How do you grip a helical surface where greasy leucines, a proline and a tyrosine sit among charged side chains? A binder has to cover the hydrocarbon without stranding those charges away from water. Here the surface belongs to a HEAT repeat domain-containing protein from Methanobacterium, and the binder is a nanobody.

Target: MQAYLMGESRDPAYIPHLCEAVHDANGNVRRLSASALGKIKNPNGLDALISLLDDDKHQVRQYAAKSLGMIGDVRALPYLLKTSQDPVYYVKDSAQNAIKKIREKLTSKI

Starting nanobody: QVQLQESGGGLVQAGGSLRLSCAASGRTSGIDGMAWFRQTPGKEREFVAAIVWSTGSTLYADSVKGRLTISRGNAKNTVSLQMNVLKPDDTAVYYCAAFTTIGGRPIFYWGQGTQVTVSS

This is the structural model for those sequences.
């Protein structure tokens, strides 16, 4: 609940809290924190989201990949390439969509 | 600590070819793969290509697809970038990178860069 409201605010001031929450023992807290970081769309959430691509819970990996696509930073691309080979289809699909979104952002800048 | 050594840059005419190489040394266990980025003065580093060690999967920027090929080199922790049909727009400093996760933190190791200049 708290992470959801922080994400909806779009306020970068919540990023330090969310980056702590990506280490929470509860997988739902990690997943919601990943989603919130994507909504804020700030480069300061990049490292935390990339770390969640290796999370034990596939829903956390899925939301981390989605949020990396929303941020659009090219530094995520090699890690998303690794995740695009994830054994869980929904994680694989989210990583592939994130790669596509980041590549589309690059071409629209020209 | 990982050190990267790039080689193979230089001057080439448009339509020509170059082969870049990069070797990683030091504590290379745990490297997930390697990548190439490039940068022109005044611009952000641009993704070029990446390869994942565990699967052999590759990814290319749309601007280089079909012309540049990333592959594993002959030596361990070595990557190459075969660059064909080069255009003046390919002129840049090319950086090799190794990417990994240590203690849950993503880490990029960067080479010093090698200049590629494509003359018209």
């Amino acid at each position: 609940m708290q992470a959801y409201l922080m994400g909806e605010s779009r306020d970068p001031a919540y990023i330090p809290h969310l980056c702590e929450a990506v280490h929470d023992a509860n997988g739902n807290v990690r997943r919601l924190s990943a989603s919130a970081l994507g909504k804020i769309k700030n480069p300061n959430g990049l490292d935390a989201l990339i770390s969640l691509l290796d999370d034990d819970k596939h829903q956390v990996r899925q939301y981390a990949a989605k949020s990396l696509g929303m941020i659009g930073d090219v530094r995520a691309l090699p890690y998303l390439l690794k995740t695009s080979q994830d054994p869980v289809y929904y994680v694989k699909d989210s990583a592939q969509n994130a790669i596509k979104k980041i590549r589309e952002k690059l071409t629209s800048k020209i | 600590q990982v050190q990267l050594q790039e080689s193979g840059g230089g001057l080439v005419q448009a339509g020509g070819s170059l082969r870049l190489s990069c070797a990683a040394s030091g504590r290379t266990s745990g490297i997930d793969g390697m990548a190439w980025f490039r940068q022109t003065p005044g611009k952000e580093r641009e993704f070029v290509a990446a390869i994942v060690w565990s699967t052999g999967s590759t990814l290319y920027a749309d601007s280089v697809k079909g012309r540049l090929t990333i592959s594993r080199g002959n030596a361990k922790n070595t990557v190459s970038l075969q660059m064909n049909v080069l255009k003046p727009d390919d002129t840049a400093v090319y950086y090799c990178a190794a990417f990994t996760t240590i203690g849950g933190r993503p880490i990029f190791y960067w080479g010093q860069g090698t200049q590629v200049t494509v003359s018209s």

All structures, and the effect of every change, come from computation rather than measurement. Residues are numbered sequentially along each chain, not by an antibody scheme. Each trial modifies the running best, initially the starting nanobody.

## Trial 1: L59H

Does L59H leave binding intact? Prediction: no, it impairs binding severely.

In CDR2, the binder's Leu59 nestles against the target's Leu77, Leu81, Ile99 and Arg103. Histidine is probably too polar for this largely oily patch, though the variant yields no reliable structure to inspect.

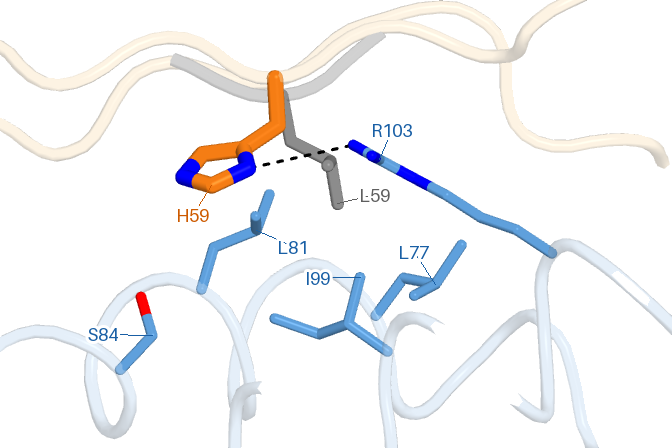
L59H near target Leu77, Leu81, Ser84, Ile99 and Arg103, with the old side chain gray, the new orange and target residues blue. Throughout, dashed lines are the polar contacts of just the one model drawn; the text follows the consensus of the predictions, so the two can differ.

## Trial 2: T55V and P106V

Is T55V with P106V stronger, weaker or unchanged? Prediction: a much weaker binder.

Thr55 in CDR2 rests on target Gln85, and Pro106 in CDR3 on target Asp47, Ile50 and Tyr79. The valines remove a hydroxyl and a rigid ring, but with no dependable model of the complex, neither loss can be singled out.

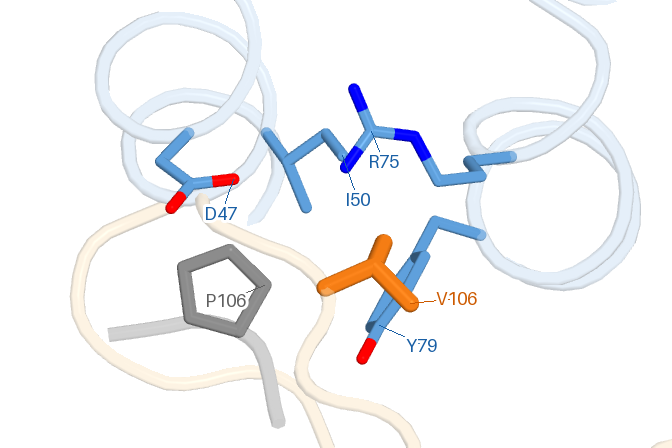
P106V laid onto the earlier pose, beside target Asp47, Ile50, Arg75 and Tyr79.

## Trial 3: D32F and S54D

Can D32F with S54D be regarded as beneficial? Prediction: no, the pair is highly detrimental.

Asp32 in CDR1 forms a salt bridge with target Lys82, while Ser54 in CDR2 has no regular partner. Phenylalanine cannot keep that bridge, which may be why the variant cannot be placed with confidence.

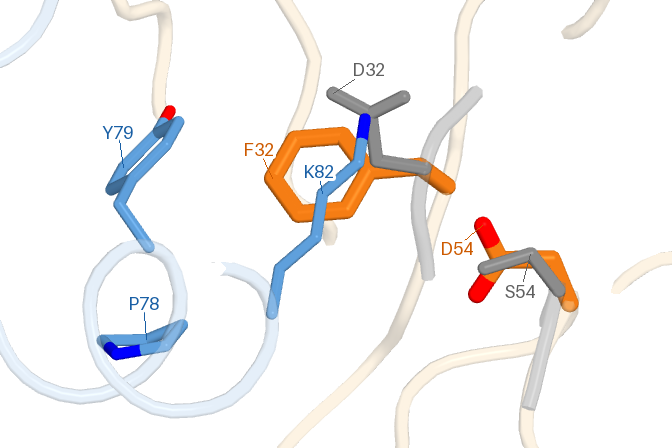
D32F and S54D with target Pro78, Tyr79 and Lys82.

## Trial 4: A50L and F108D

Is the A50L, F108D variant a poorer binder than the running best? Prediction: yes, far poorer.

Ala50 in CDR2 touches target Pro78, and Phe108 in CDR3 covers target Arg75, Pro78 and Tyr79. No trustworthy pose emerges. Leucine may crowd the proline, aspartate may bury a charge, or both.

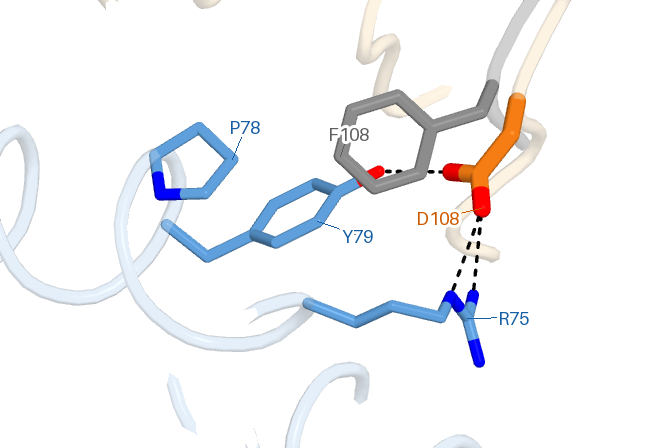
F108D with target Arg75, Pro78 and Tyr79.

## Trial 5: I102L and P106V

Does I102L with P106V improve or worsen binding? Prediction: it worsens it greatly.

Ile102 in CDR3 has no lasting target contact, and the variant's placement is uncertain. Suspicion falls on losing the binder's Pro106, as in trial 2, but neither trial tests that change alone.

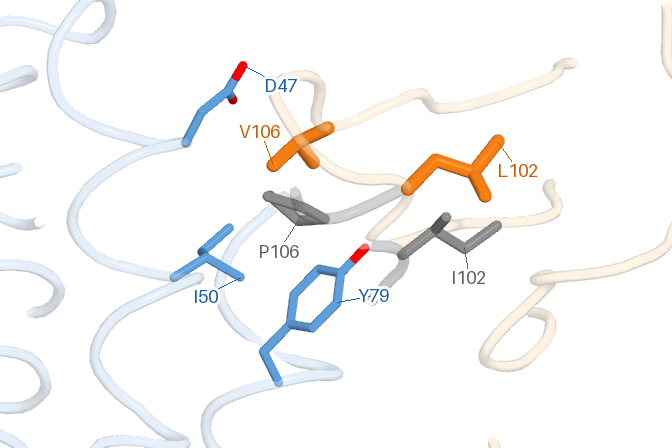
P106V and I102L with target Asp47, Ile50 and Tyr79.

## Trial 6: L59M

Does binding survive L59M intact? Prediction: no, it is impaired.

Methionine keeps leucine's contacts with target Leu77, Leu81 and Ile99 but loses Arg103. Both side chains are hydrophobic, so leucine's branched shape seems to matter too.

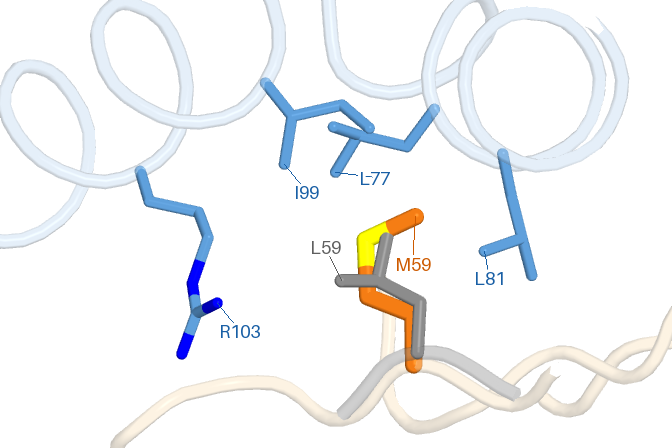
L59M with target Leu77, Leu81, Ile99 and Arg103.

## Trial 7: S57N

Which bin fits S57N: stronger, weaker or no change? Prediction: weaker binder.

Ser57 in CDR2 lies against target Leu81 and Gln85, whereas asparagine meets only Gln85. The smaller residue apparently fits this edge of the oily patch better.

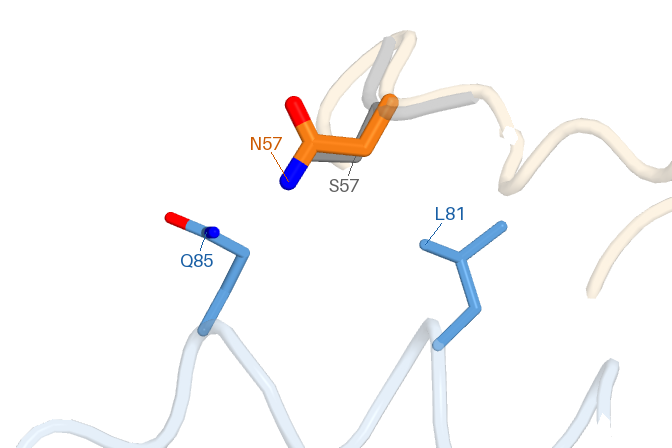
S57N with target Leu81 and Gln85.

## Trial 8: T101R and F108L

Is T101R with F108L beneficial for engaging the target? Prediction: yes, and it becomes the running best.

In CDR3, Thr101 only grazes the target's Asp54 and Tyr79. The longer arginine hydrogen-bonds to the backbone of target Asp47 and lies along Ile50 and Tyr79. Binder Leu108 keeps only Arg75 of phenylalanine's target partners.

The nanobody also shifts. Its Asp32 leaves target Lys82 to hydrogen-bond with Tyr79, its Phe47 gains target Leu106, and its Ala50 loses target Pro78. Arginine's reach is an appealing explanation, but either change could be responsible.

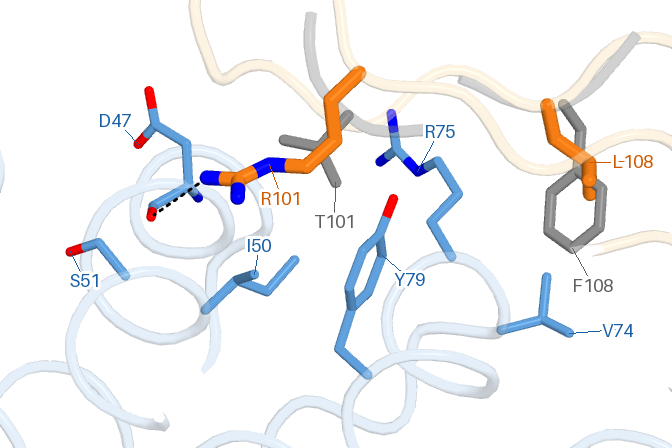
T101R and F108L, the old binder laid onto the new pose, with target Asp47, Ile50, Ser51, Val74, Arg75 and Tyr79.

## Trial 9: S54N and F99D

Does S54N with F99D make a poorer binder than the running best? Prediction: yes, a poorer one.

Phe99 in CDR3 spans target Val74, Arg75, Leu77 and Pro78. Aspartate, presumably ill suited to so much hydrocarbon, meets Pro78 and Tyr79 instead. Binder Asn54 loses serine's faint touch on target Lys82, and the pose shifts, returning binder Asp32 to that lysine.

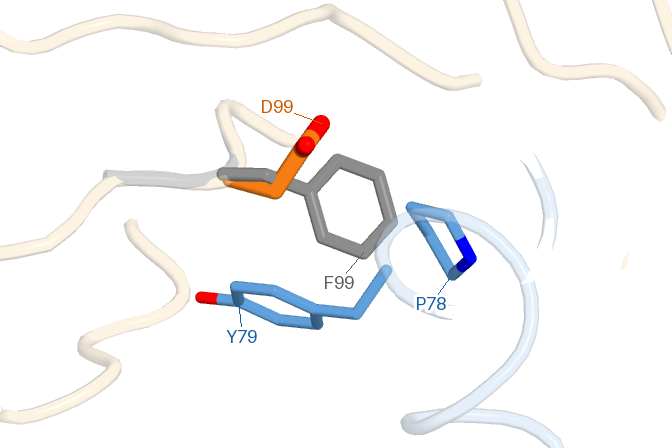
F99D, the old binder laid onto the new pose, with target Pro78 and Tyr79.

## Trial 10: V52F

Does V52F improve or worsen binding? Prediction: it worsens it sharply.

Val52 in CDR2 sits against target Pro78 and Leu81. With phenylalanine, no convincing complex appears, suggesting that the ring is too bulky here.

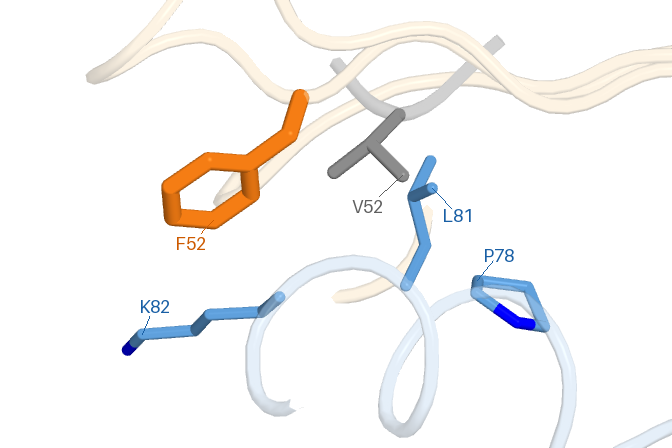
V52F with target Pro78, Leu81 and Lys82.

## Trial 11: P106V

Does P106V alone leave binding intact? Prediction: yes, essentially untouched, and the running best stays.

Valine keeps the backbone hydrogen bond to target Arg75, adds one to Asp47, and trades Leu46 for Tyr79. Meanwhile, binder Arg101 loses its hold on target Asp47 and Ile50, perhaps cancelling the gain. Trials 2 and 5 may therefore reflect their other changes or the earlier pose.

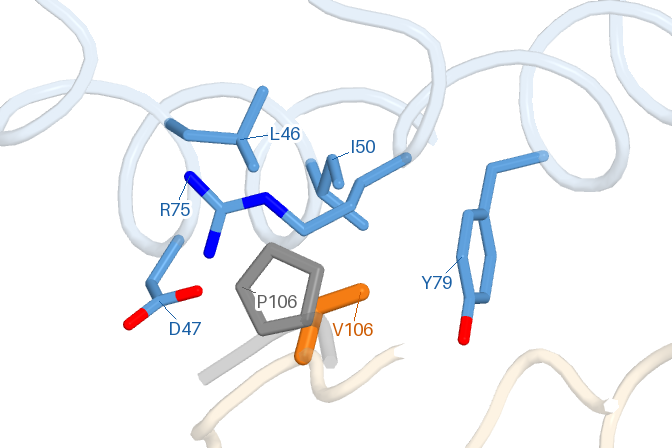
P106V with target Leu46, Asp47, Ile50, Arg75 and Tyr79.

## Trial 12: T55S and F99Y

Where does T55S with F99Y belong: stronger, weaker or no change? Prediction: weaker binder.

Binder Ser55 gains a hydrogen bond to target Gln85. Binder Tyr99, however, leaves target Val74, Arg75 and Leu77 and sits on Pro78 and Tyr79, with a shift resembling trial 9's. Even an added hydroxyl may be unwelcome in phenylalanine's spot.

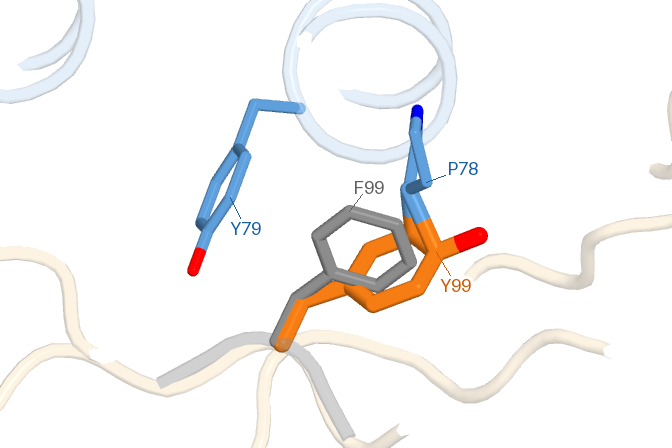
F99Y, the old binder laid onto the new pose, with target Pro78 and Tyr79.

## Trial 13: V52F and F99I

Can V52F with F99I be called beneficial? Prediction: no, it is strongly detrimental.

Binder Phe52 now reaches target Leu77, but the binder's Phe47 loses that contact, and its Ile99 covers only target Arg75 and Pro78. Binder Arg101 also loses its hydrogen bond to target Asp47. Shrinking position 99 does not appear to compensate for bulk at 52.

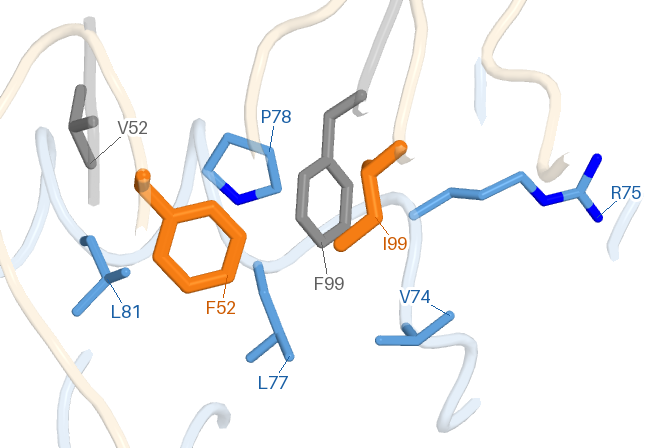
F99I and V52F with target Val74, Arg75, Leu77, Pro78 and Leu81.

## Trial 14: W53L

Is the W53L variant a poorer binder than the running best? Prediction: no, it is a better one, and is carried forward.

Neither tryptophan nor leucine at this CDR2 position touches the target consistently. Neighboring Val52 gains contact with target Lys82, hinting at an indirect effect, but the contacts explain little.

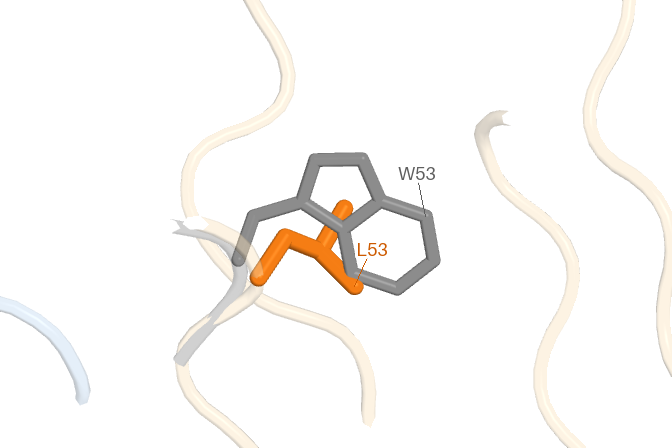
W53L, with no target residue close enough to draw.

## Trial 15: S54D and P106T

Does S54D with P106T improve or worsen binding? Prediction: it improves it, and both changes are kept.

Binder Asp54 forms a salt bridge with target Lys82, which serine merely brushed. Binder Thr106 makes the contacts seen with valine, plus another hydrogen bond to target Asp47, and binder Arg101 gains a salt bridge to that aspartate. Either change could drive the gain. Aspartate's fit here also suggests that D32F, or the earlier pose, was the trouble in trial 3.

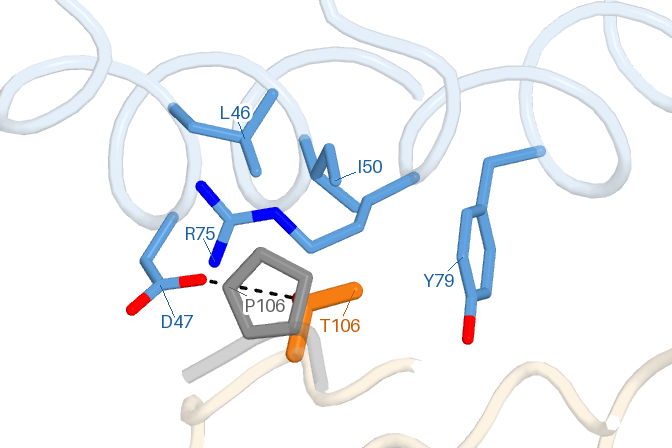
P106T with target Leu46, Asp47, Ile50, Arg75 and Tyr79.

## Trial 16: G104A

Does G104A leave binding intact? Prediction: no, it impairs binding.

Glycine and alanine at this CDR3 position both just skim target Asp47, yet binder Arg101 loses its hydrogen bond and salt bridge to that residue. Glycine's flexibility may let the loop position the arginine.

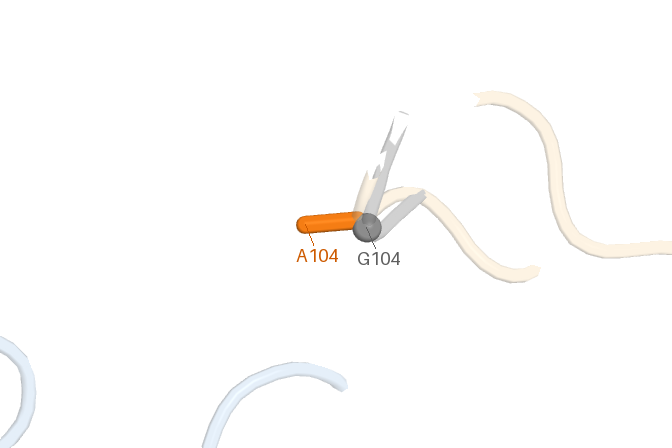
G104A, with no target residue near enough to show.

## What this target wants

The overall best comes from trial 15. It carries W53L, S54D, T101R, P106T and F108L, and is predicted to bind far better than the start, with a confidently modelled interface.

Final nanobody: QVQLQESGGGLVQAGGSLRLSCAASGRTSGIDGMAWFRQTPGKEREFVAAIVLDTGSTLYADSVKGRLTISRGNAKNTVSLQMNVLKPDDTAVYYCAAFTRIGGRTILYWGQGTQVTVSS

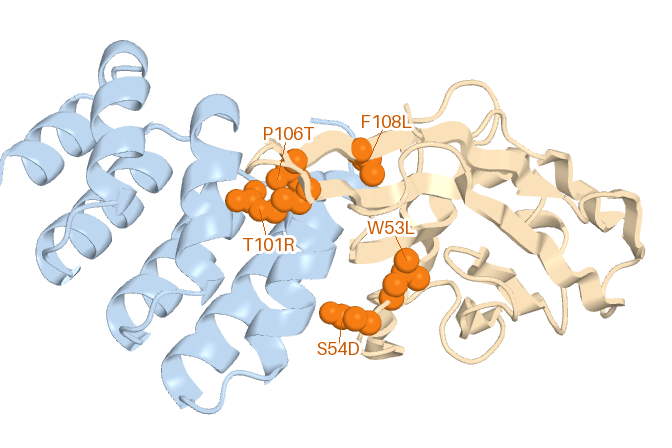
The final complex, target pale blue and binder pale orange, with side chains that differ from the start as orange spheres.

The predictions favor a closely fitted hydrophobic center: binder Leu59 on target Leu77, Leu81 and Ile99, a compact binder Val52 on target Pro78 and Leu81, and binder Phe99 across the patch around target Val74.

Around it, they favor polar partners. The binder's Arg101 and Thr106 hold target Asp47, its Asp54 pairs with target Lys82, and its framework Asp62 with target Arg103. Its Asp32 and small Ser57 hydrogen-bond to target Tyr79 and Gln85, respectively. Just off the interface, leucine is preferred to tryptophan at binder position 53.

In the binder, the predictions argue against histidine or methionine at 59, phenylalanine at 52, asparagine at 57 and alanine at 104. Less certainly, because these changes came in pairs, they also disfavor polar groups at 99 and a negative charge at 108.